The target is a bacterial acylphosphatase: MSQDAEFRRYQVSGRVQGVFFRVSTAERASSLGLSGRVKNLANGRVEIVAFGDPDKLGLLEAWLHQGPPSARVDSVTAEEISAESAGDLVPGRFLAC

The starting antibody Fv, with VH and VL each numbered sequentially: VH: EVQLVQSGAEVKKPGASVKVSCKASGYTFTDYFIHWVRQAPGQGLEWIGGIYPDNGFAFYRRKFQGRVTMTADTSTSTVYMELSSLRSEDTAVYYCARTLDDKDTPAYWGQGTLVTVSS VL: DVQVTQSPSSLSASVGDRVTITCRSSESGINGFEFRFVSWYLHKPGKAPQLLIYEVSNRLSGVPDRFSGSGSGTDFTLTISSLQPEDFATYYCQQLLYRTGTFGQGTKVEIK

Predicted structure:
């Protein structure tokens, strides 16, 4: 039963690029059984699109407020999105873009 | 222009320590992670660890945990790698490398520092 | 620790040859999820390593288009479509996983 699966988009601000943030996010999200992608944005933020169990998405969100030890996270925004807005995600993959 | 300039070659005896410096220029020093990588004679590249100068947090490969310390001096834009309890197998060229722009990948390399450990 | 194995360890080739080097990770990712934080370097004696390809297939600006990267799962490939005299060197893959940057053992490309 996969009725609980959701797509969410997160944006993380702070000193979050070049600090192993994308690598660490992929590792954490994969350990939670989530699929998705993580991308550095031109404005200095990190964007995450993730798909999976809402409880696991909540755990990922909680972790994003801390990030890897090298990061300084100033804010995290989260929103549920449609599958269309999420784009092409592949189950079982978490990618850096 | 990103430049990393390392300290000169060192000759050490087993059991001593060595501290290699890596002075950065041409960019905002505190914005980028610095990797340390070495190559022993006849061997491949080996990742040692790295440091983020902004908060001083360092990551070390488990093999080096307890023997390596990385530090950063923001006033001189310099990172240091100190390796203690030296053994002959620590003979290598040691490189510092800055990440590629917003990525975690080592991209801009120092010239290398030869450390020779011999009795 | 993640282990990264390259093959072959060495090869002999002529100018103009197509060269393929493979890199295999002992881990495909945490819990079987696929990670793609793989890069390729060129290294010549007396010089610092040179980044060629990052994140599997992205060619660094200024790197000739004869270099390409591909792969998925645990298996990744660097291809040199037409070997040039300056391409005789040792090539390394690197994987970023578990907050470490593990290098393969290297592939020496020698003139035949």
């Amino acid at each position: 039963m996969s009725q609980d699966a959701e797509f969410r988009r997160y944006q993380v601000s702070g000193r979050v690029q070049g600090v192993f943030f994308r690598v660490s996010t992929a590792e954490r999200a994969s350990s939670l059984g989530l699929s998705g992608r993580v991308k550095n944005l031109a404005n200095g933020r990190v964007e995450i699109v993730a798909f999976g169990d809402p409880d696991k998405l909540g755990l990922l969100e909680a972790w994003l407020h801390q990030g890897p030890p090298s990061a300084r996270v100033d804010s995290v925004t989260a929103e549920e999105i449609s599958a269309e807005s999420a784009g092409d995600l592949v189950p079982g993959r978490f990618l850096a873009c | 222009e990103v430049q990393l300039v390392q300290s000169g070659a060192e000759v050490k005896k087993p059991g001593a320590s060595v501290k290699v410096s890596c002075k950065a220029s041409g960019y905002t020093f505190t914005d980028y992670f610095i990797h340390w990588v070495r190559q022993a004679p006849g061997q491949g590249l080996e990742w040692i660890g790295g440091i983020y100068p902004d908060n001083g947090f360092a990551f070390y490969r488990r093999k080096f945990q307890g023997r390596v310390t990385m530090t950063a001096d923001t006033s001189t834009s310099t990172v240091y790698m100190e390796l203690s309890s030296l053994r002959s197998e620590d003979t290598a060229v040691y490189y510092c490398a800055r990440t590629l722009d917003d990525k975690d990948t080592p991209a801009y390399w120092g010239q290398g520092t030869l450390v020779t450990v011999s009795s | 620790d993640v282990q990264v194995t390259q093959s072959p360890s060495s090869l002999s080739a002529s100018v103009g040859d197509r060269v393929t080097i493979t890199c295999r990770s002992s881990e495909s990712g945490i819990n079987g999820f696929e990670f793609r934080f793989v890069s390729w370097y060129l290294h010549k004696p007396g010089k610092a390593p040179q980044l060629l390809i990052y994140e599997v297939s992205n060619r660094l600006s200024g790197v000739p288009d004869r270099f390409s990267g591909s792969g998925s799962g645990t298996d990744f490939t660097l291809t040199i479509s037409s070997l040039q005299p300056e391409d005789f060197a040792t090539y390394y893959c690197q994987q970023l996983l578990y907050r470490t940057g593990t290098f393969g053992q290297g592939t020496k490309v020698e003139i035949k």

Every structure and binding outcome described here comes from computation, and none from experiment.

Problem: The starting design is the first parent, or running best. How do VH F33I in CDR-H1 and VL L97I in CDR-L3 affect it?

Solution: Predicted binding is weaker, so the parent stays. VH F33 rests on target F20 and VL L97 on target E27, but the variant cannot be placed reliably. The branched isoleucines may fit less well, though neither edit can be singled out.

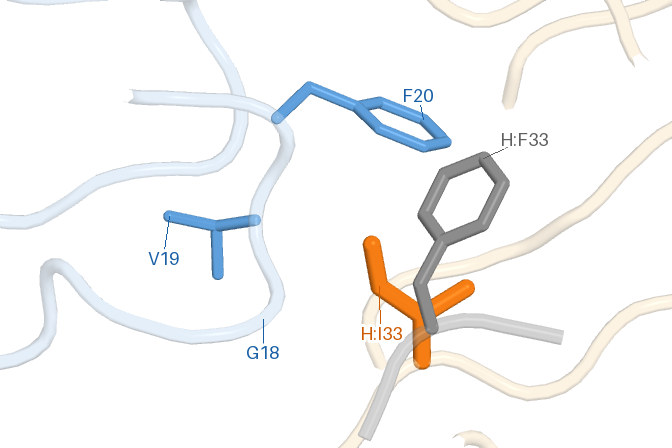
VH F33I, old side chain gray and new orange, with target G18, V19 and F20 in blue. The close-ups each come from a single predicted structure, whose polar contacts are dashed; the text counts only contacts that most of the models share.

Problem: What does VH D54W do in CDR-H2?

Solution: The variant is expected to be a stronger binder and becomes the parent. Tryptophan gives up the aspartate's salt bridge to target R15 but still lies against that arginine, which gains a hydrogen bond from VH Y52. Ring packing and the new bond may outweigh the lost charge pair.

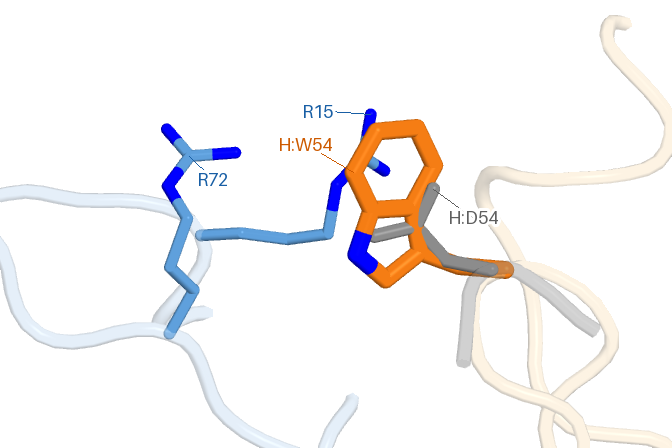
VH D54W with target R15 and R72.

Problem: What follows from VH D102G and VH D104E together in CDR-H3?

Solution: Predicted binding is much stronger, and both edits carry forward. VH D104 touches target F20 and bonds to its backbone. The longer glutamate hydrogen-bonds along the backbone of target G18, V19 and F20 and forms a salt bridge with R22. VH G102 sheds side-chain contacts with target Q17 and N40, while its backbone still bonds to G18 and N40. The glutamate's reach is a plausible cause, but this step does not separate the edits.

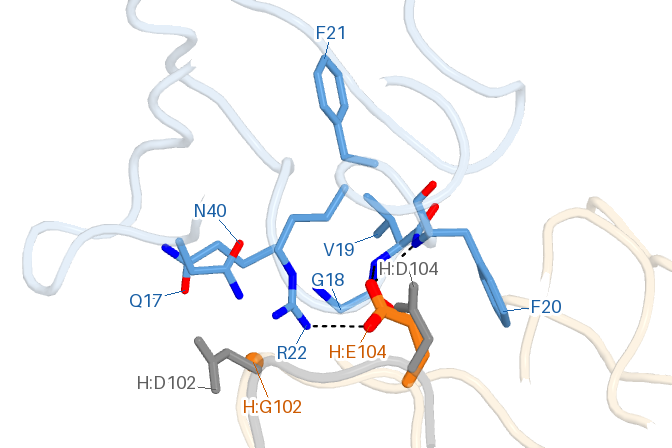
VH D104E and D102G with target Q17 to R22 and N40.

Problem: How does VL F37R fare in CDR-L1?

Solution: By the model it is less likely to bind, and it is dropped. The phenylalanine lies against target R22, V23 and A96. Arginine loses that packing and brings a positive charge near R22, probably causing repulsion. VH E104 also loses its bond to target G18.

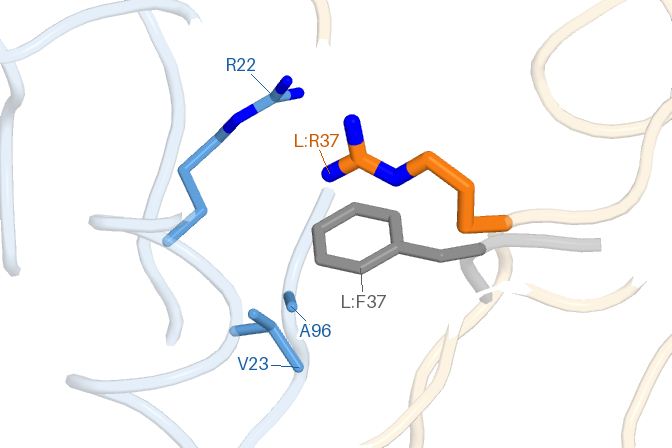
VL F37R with target R22, V23 and A96.

Problem: What if VH E104R is paired with VL G32R in CDR-L1?

Solution: Predicted binding is far weaker, and the parent stands. No dependable arrangement emerges for the variant. Reversing the charge at VH 104 presumably forfeits the bonds to the target's G18 to F20 backbone and repels R22. The VL edit may also disturb the glycine's backbone bond with target F94.

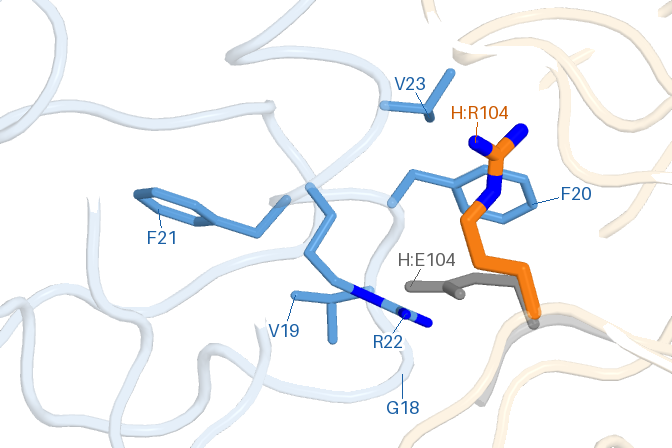
VH E104R laid onto the parent's pose, with target G18 to V23.

Problem: What comes of VH Y52F in CDR-H2 with VL F33V in CDR-L1?

Solution: The model makes this variant more likely to bind, and it is the new parent. Without its hydroxyl, VH 52 loses a hydrogen bond to target R15 but adds F20 to its contacts with V19 and S70. The smaller VL V33 keeps target A26 and releases V23. Nearby, VL F35 now meets target V23 and A96, and VL E34 gains a backbone bond to A96. CDR-L1 may settle better, though either edit could be responsible.

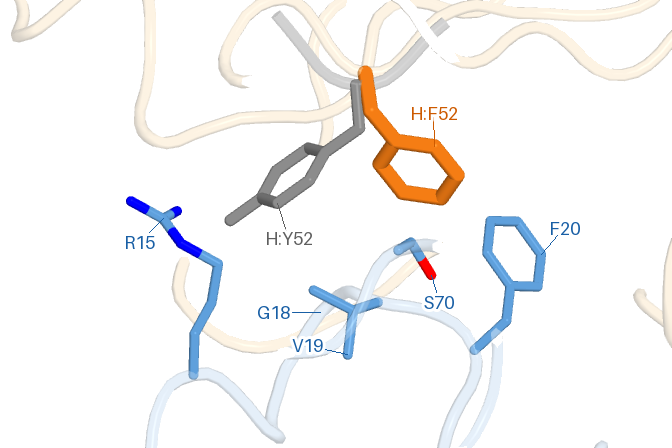
VH Y52F with target R15, V19, F20 and S70.

Problem: In this setting, what is the effect of VH W54D?

Solution: Predicted binding is about the same, so tryptophan stays. Aspartate trades packing on target R15, V19 and S70, and a bond to the S70 backbone, for a salt bridge with R15. VH F33 picks up target V19 and S70, which may compensate. Tryptophan's earlier advantage seems to depend on its surroundings.

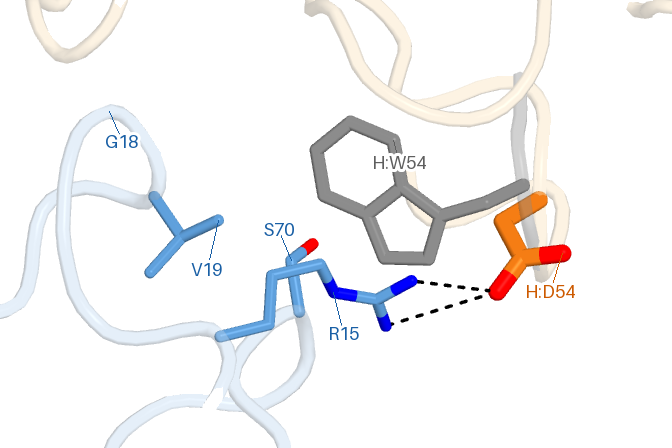
VH W54D with target R15, V19 and S70.

Problem: How do VH F52Y and VH G102Y compare with the parent?

Solution: The pair is expected to give a weaker binder and is set aside. VH Y52 regains the bond to target R15 and leaves F20, while VH Y102 keeps its backbone bonds and adds contact with target Q17. VH W54 loses its bond to target S70. The losses may outweigh the gains, but neither edit is tested alone.

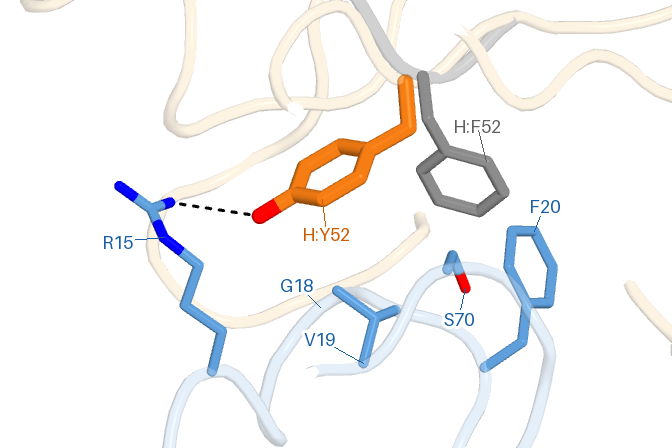
VH F52Y with target R15, V19, F20 and S70.

Problem: What happens with VH W54D, VH K103Y in CDR-H3 and VL F35Y in CDR-L1?

Solution: The modelled chance of binding hardly moves, and none is kept. VH D54 again swaps packing for a salt bridge with target R15. VH Y103 removes a positive charge near target R22 but makes little contact. VL Y35 keeps target V23 and exchanges A96 for a hydrogen bond to E27. These trades may cancel.

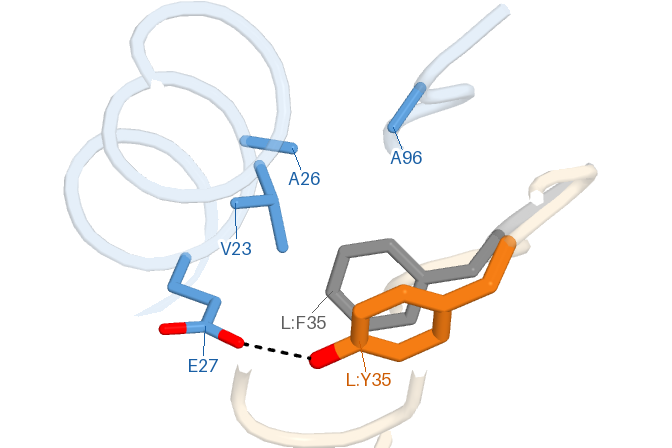
VL F35Y with target V23, E27 and A96.

Problem: What do VH E104L and VL E34L, the latter in CDR-L1, do together?

Solution: The variant is much less likely to bind, by the model, and is discarded. Its placement is uncertain. In the parent, VH E104 pairs with target R22 and VL E34 with target R93. Leucine can form neither salt bridge, nor accept hydrogen bonds from the target's G18 to F20 backbone through its side chain, which probably explains the drop.

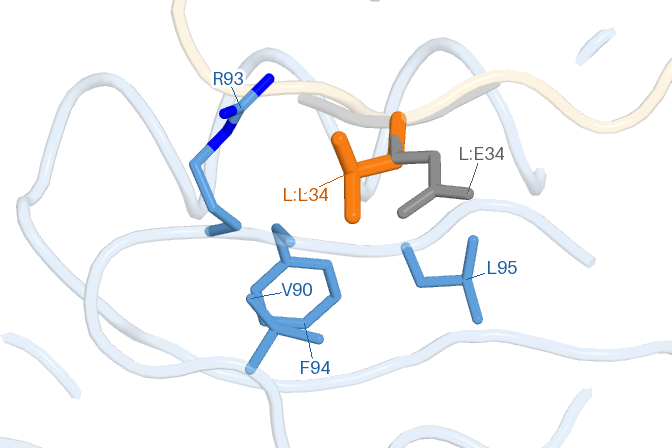
VL E34L with target R93, F94 and L95.

Problem: Where does VH W54G lead alongside the CDR-L1 edits VL N31G and VL R36N?

Solution: Predicted binding is level, and the parent remains. VH G54 has no lasting contact, but VH F33 again takes up target V19 and S70. VL G31 retains the backbone bond to target S30, which needs no side chain. VL N36 only grazes target L95 to C97, where arginine packs and makes a backbone bond. These side chains appear dispensable here.

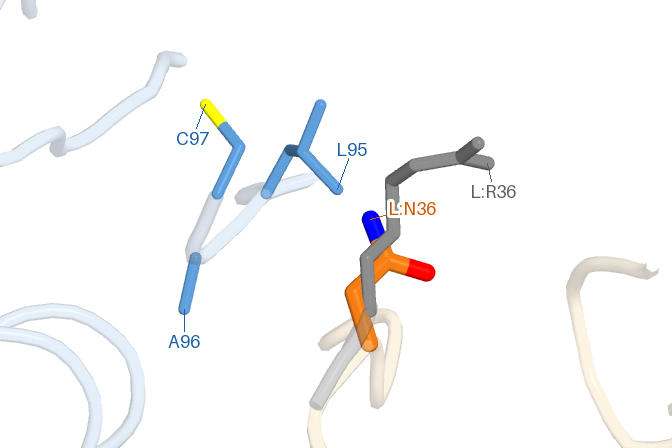
VL R36N with target L95, A96 and C97.

Problem: What does VH G102S change?

Solution: An equally strong binder is expected, so glycine stays. Serine preserves the backbone bond with target G18, touches Q17 and loses the bond to N40, apparently an even exchange.

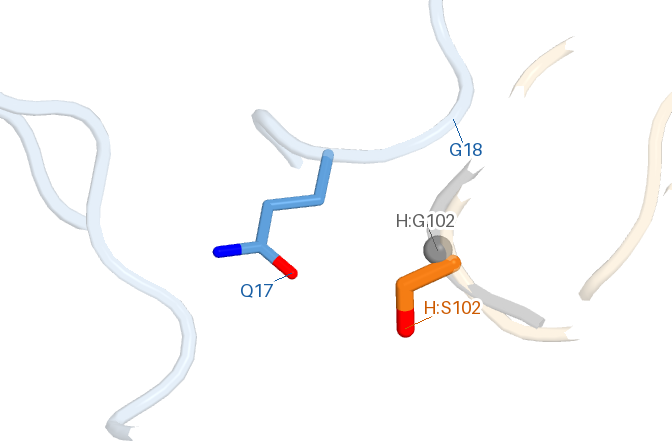
VH G102S with target Q17 and G18.

Problem: How does the design respond to VH W54Q with VH E104F?

Solution: It is expected to be a far weaker binder, and both edits are rejected. The model finds no trustworthy pose. Since this parent tolerates aspartate or glycine at VH 54, suspicion falls on VH F104, whose ring cannot replace glutamate's bonds to the target backbone and R22.

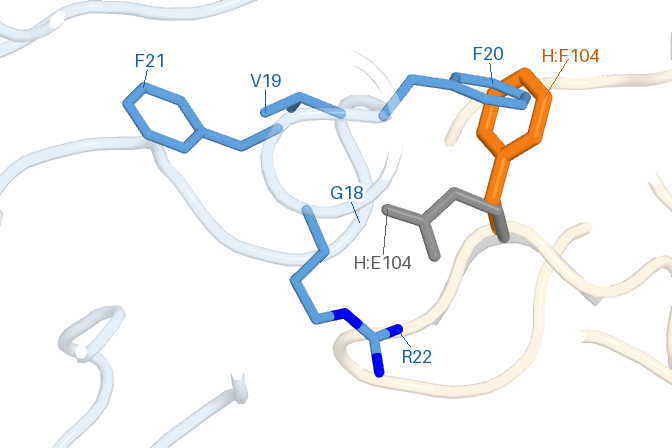
VH E104F laid onto the parent's pose, with target G18 to R22.

Problem: What is the result of VH F33R in CDR-H1?

Solution: Predicted binding is weaker, so phenylalanine is retained. Arginine still touches target F20, but VH F59 loses that contact, VH E104 loses its bond to target G18, and VL F37 parts from target C97. A flexible, charged side chain may unsettle the aromatic cluster around F20.

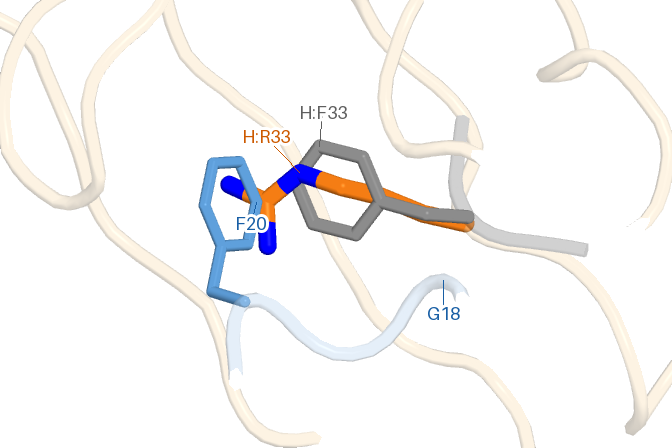
VH F33R with target G18 and F20.

Problem: What does VL R36N do on its own?

Solution: The variant is about as likely to bind, by the model, and is not adopted. Asparagine keeps the backbone bond with target A96 but not the packing on L95 and C97, and VL E34 loses its salt bridge to target R93. Backbone pairing may matter more than side chains along this strand.

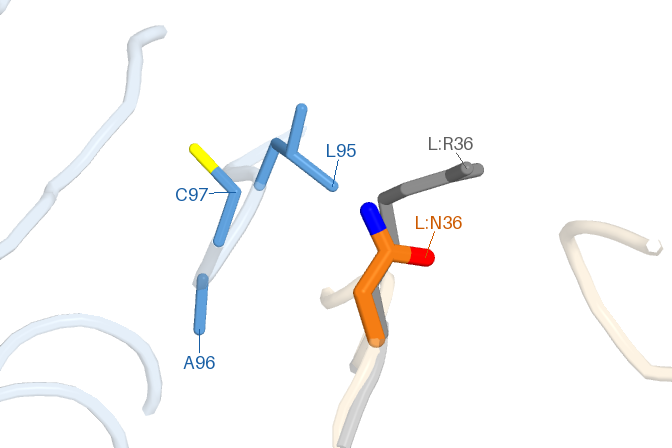
VL R36N beside target L95 to C97.

Problem: What happens when VH K103Y joins VL Y98S and VL G101Y in CDR-L3?

Solution: Predicted binding is stronger, and all three edits enter the parent. VL Y101 reaches target F20, where glycine has no stable contact. VL S98 replaces packing on target F20, V23 and E27 with a hydrogen bond to E27. VH Y103 removes the like charge near target R22 while scarcely touching the target. New aromatic packing and reduced repulsion could both help, but the step isolates neither.

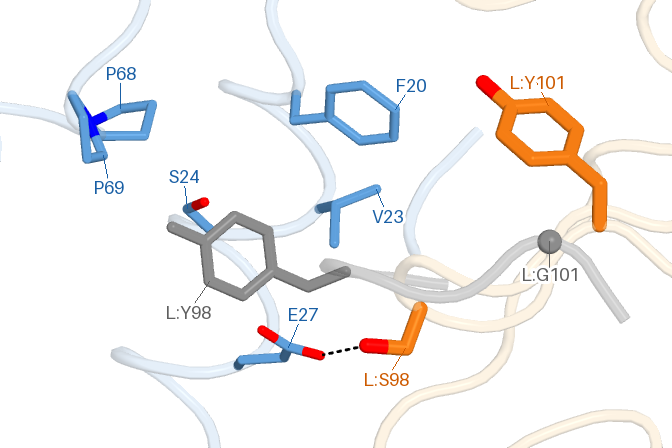
VL Y98S and G101Y with target F20, V23, S24 and E27.

Problem: How does VL N31H fare in CDR-L1?

Solution: Predicted binding is essentially unchanged, and asparagine stays. Both residues bond to target S30 through their own backbone, which probably makes the side chain unimportant.

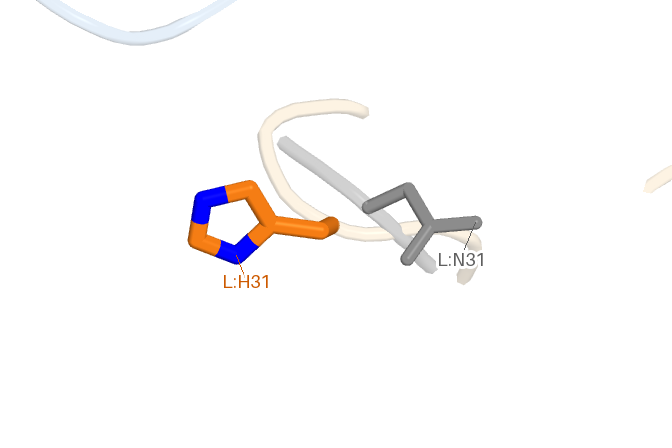
VL N31H, with no target residue near enough to draw.

Problem: What comes of VH F59I in CDR-H2 with VL F37Y in CDR-L1?

Solution: The model expects a comparable binder, so the parent holds. VH I59 still meets target F20, and VL Y37 preserves the ring's contacts with target R22, V23, A96 and C97. Both seem to supply much the same packing as phenylalanine.

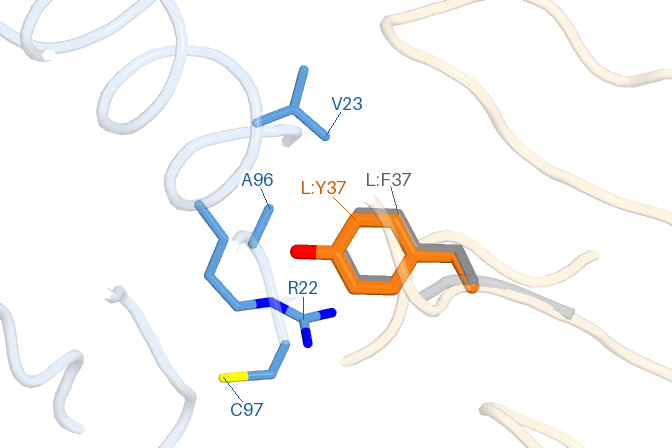
VL F37Y with target R22, V23, A96 and C97.

The best design overall carries VH Y52F, D54W, D102G, K103Y and D104E, with VL F33V, Y98S and G101Y. Its interface is confidently modelled, and its predicted binding is far stronger than that of the start.

Its sequence is: VH: EVQLVQSGAEVKKPGASVKVSCKASGYTFTDYFIHWVRQAPGQGLEWIGGIFPWNGFAFYRRKFQGRVTMTADTSTSTVYMELSSLRSEDTAVYYCARTLDGYETPAYWGQGTLVTVSS VL: DVQVTQSPSSLSASVGDRVTITCRSSESGINGVEFRFVSWYLHKPGKAPQLLIYEVSNRLSGVPDRFSGSGSGTDFTLTISSLQPEDFATYYCQQLLSRTYTFGQGTKVEIK

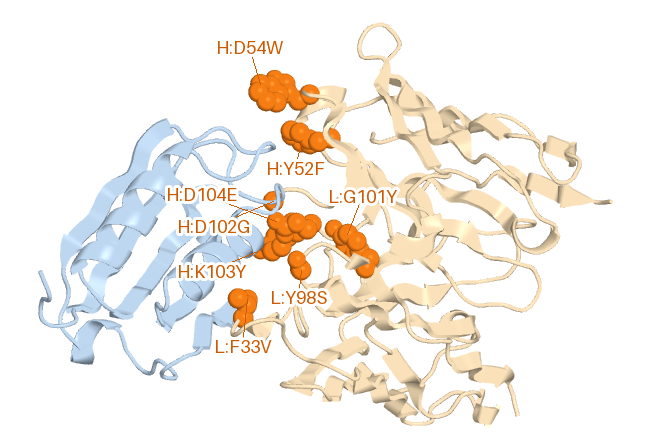
The final complex, target pale blue and binder pale orange, with side chains that differ from the start as orange spheres.

Against this target, the predictions favor a glutamate at VH 104, long enough to bond with the target's G18 to F20 backbone and pair with R22, with glycine or serine nearby at VH 102. They also favor hydrophobic, mostly aromatic side chains around target V19 and F20, supplied by VH F33, F52 and F59 and by VL L96 and Y101. In CDR-L1, the preferred design has a ring at VL 37 against target R22 and V23, and backbone bonds from VL 32, 34 and 36 to target F94 and A96. Polar partners complete it: VL E55 for target R22, and VL S98 and R99 for target E27.

VL 31, VL 36 and, in the later parent, VH 54 tolerate varied side chains. The predictions disfavor arginine at VH 33 or VL 37. They most strongly disfavor variants with a positive or hydrophobic residue at VH 104, although each of those also carries a second edit.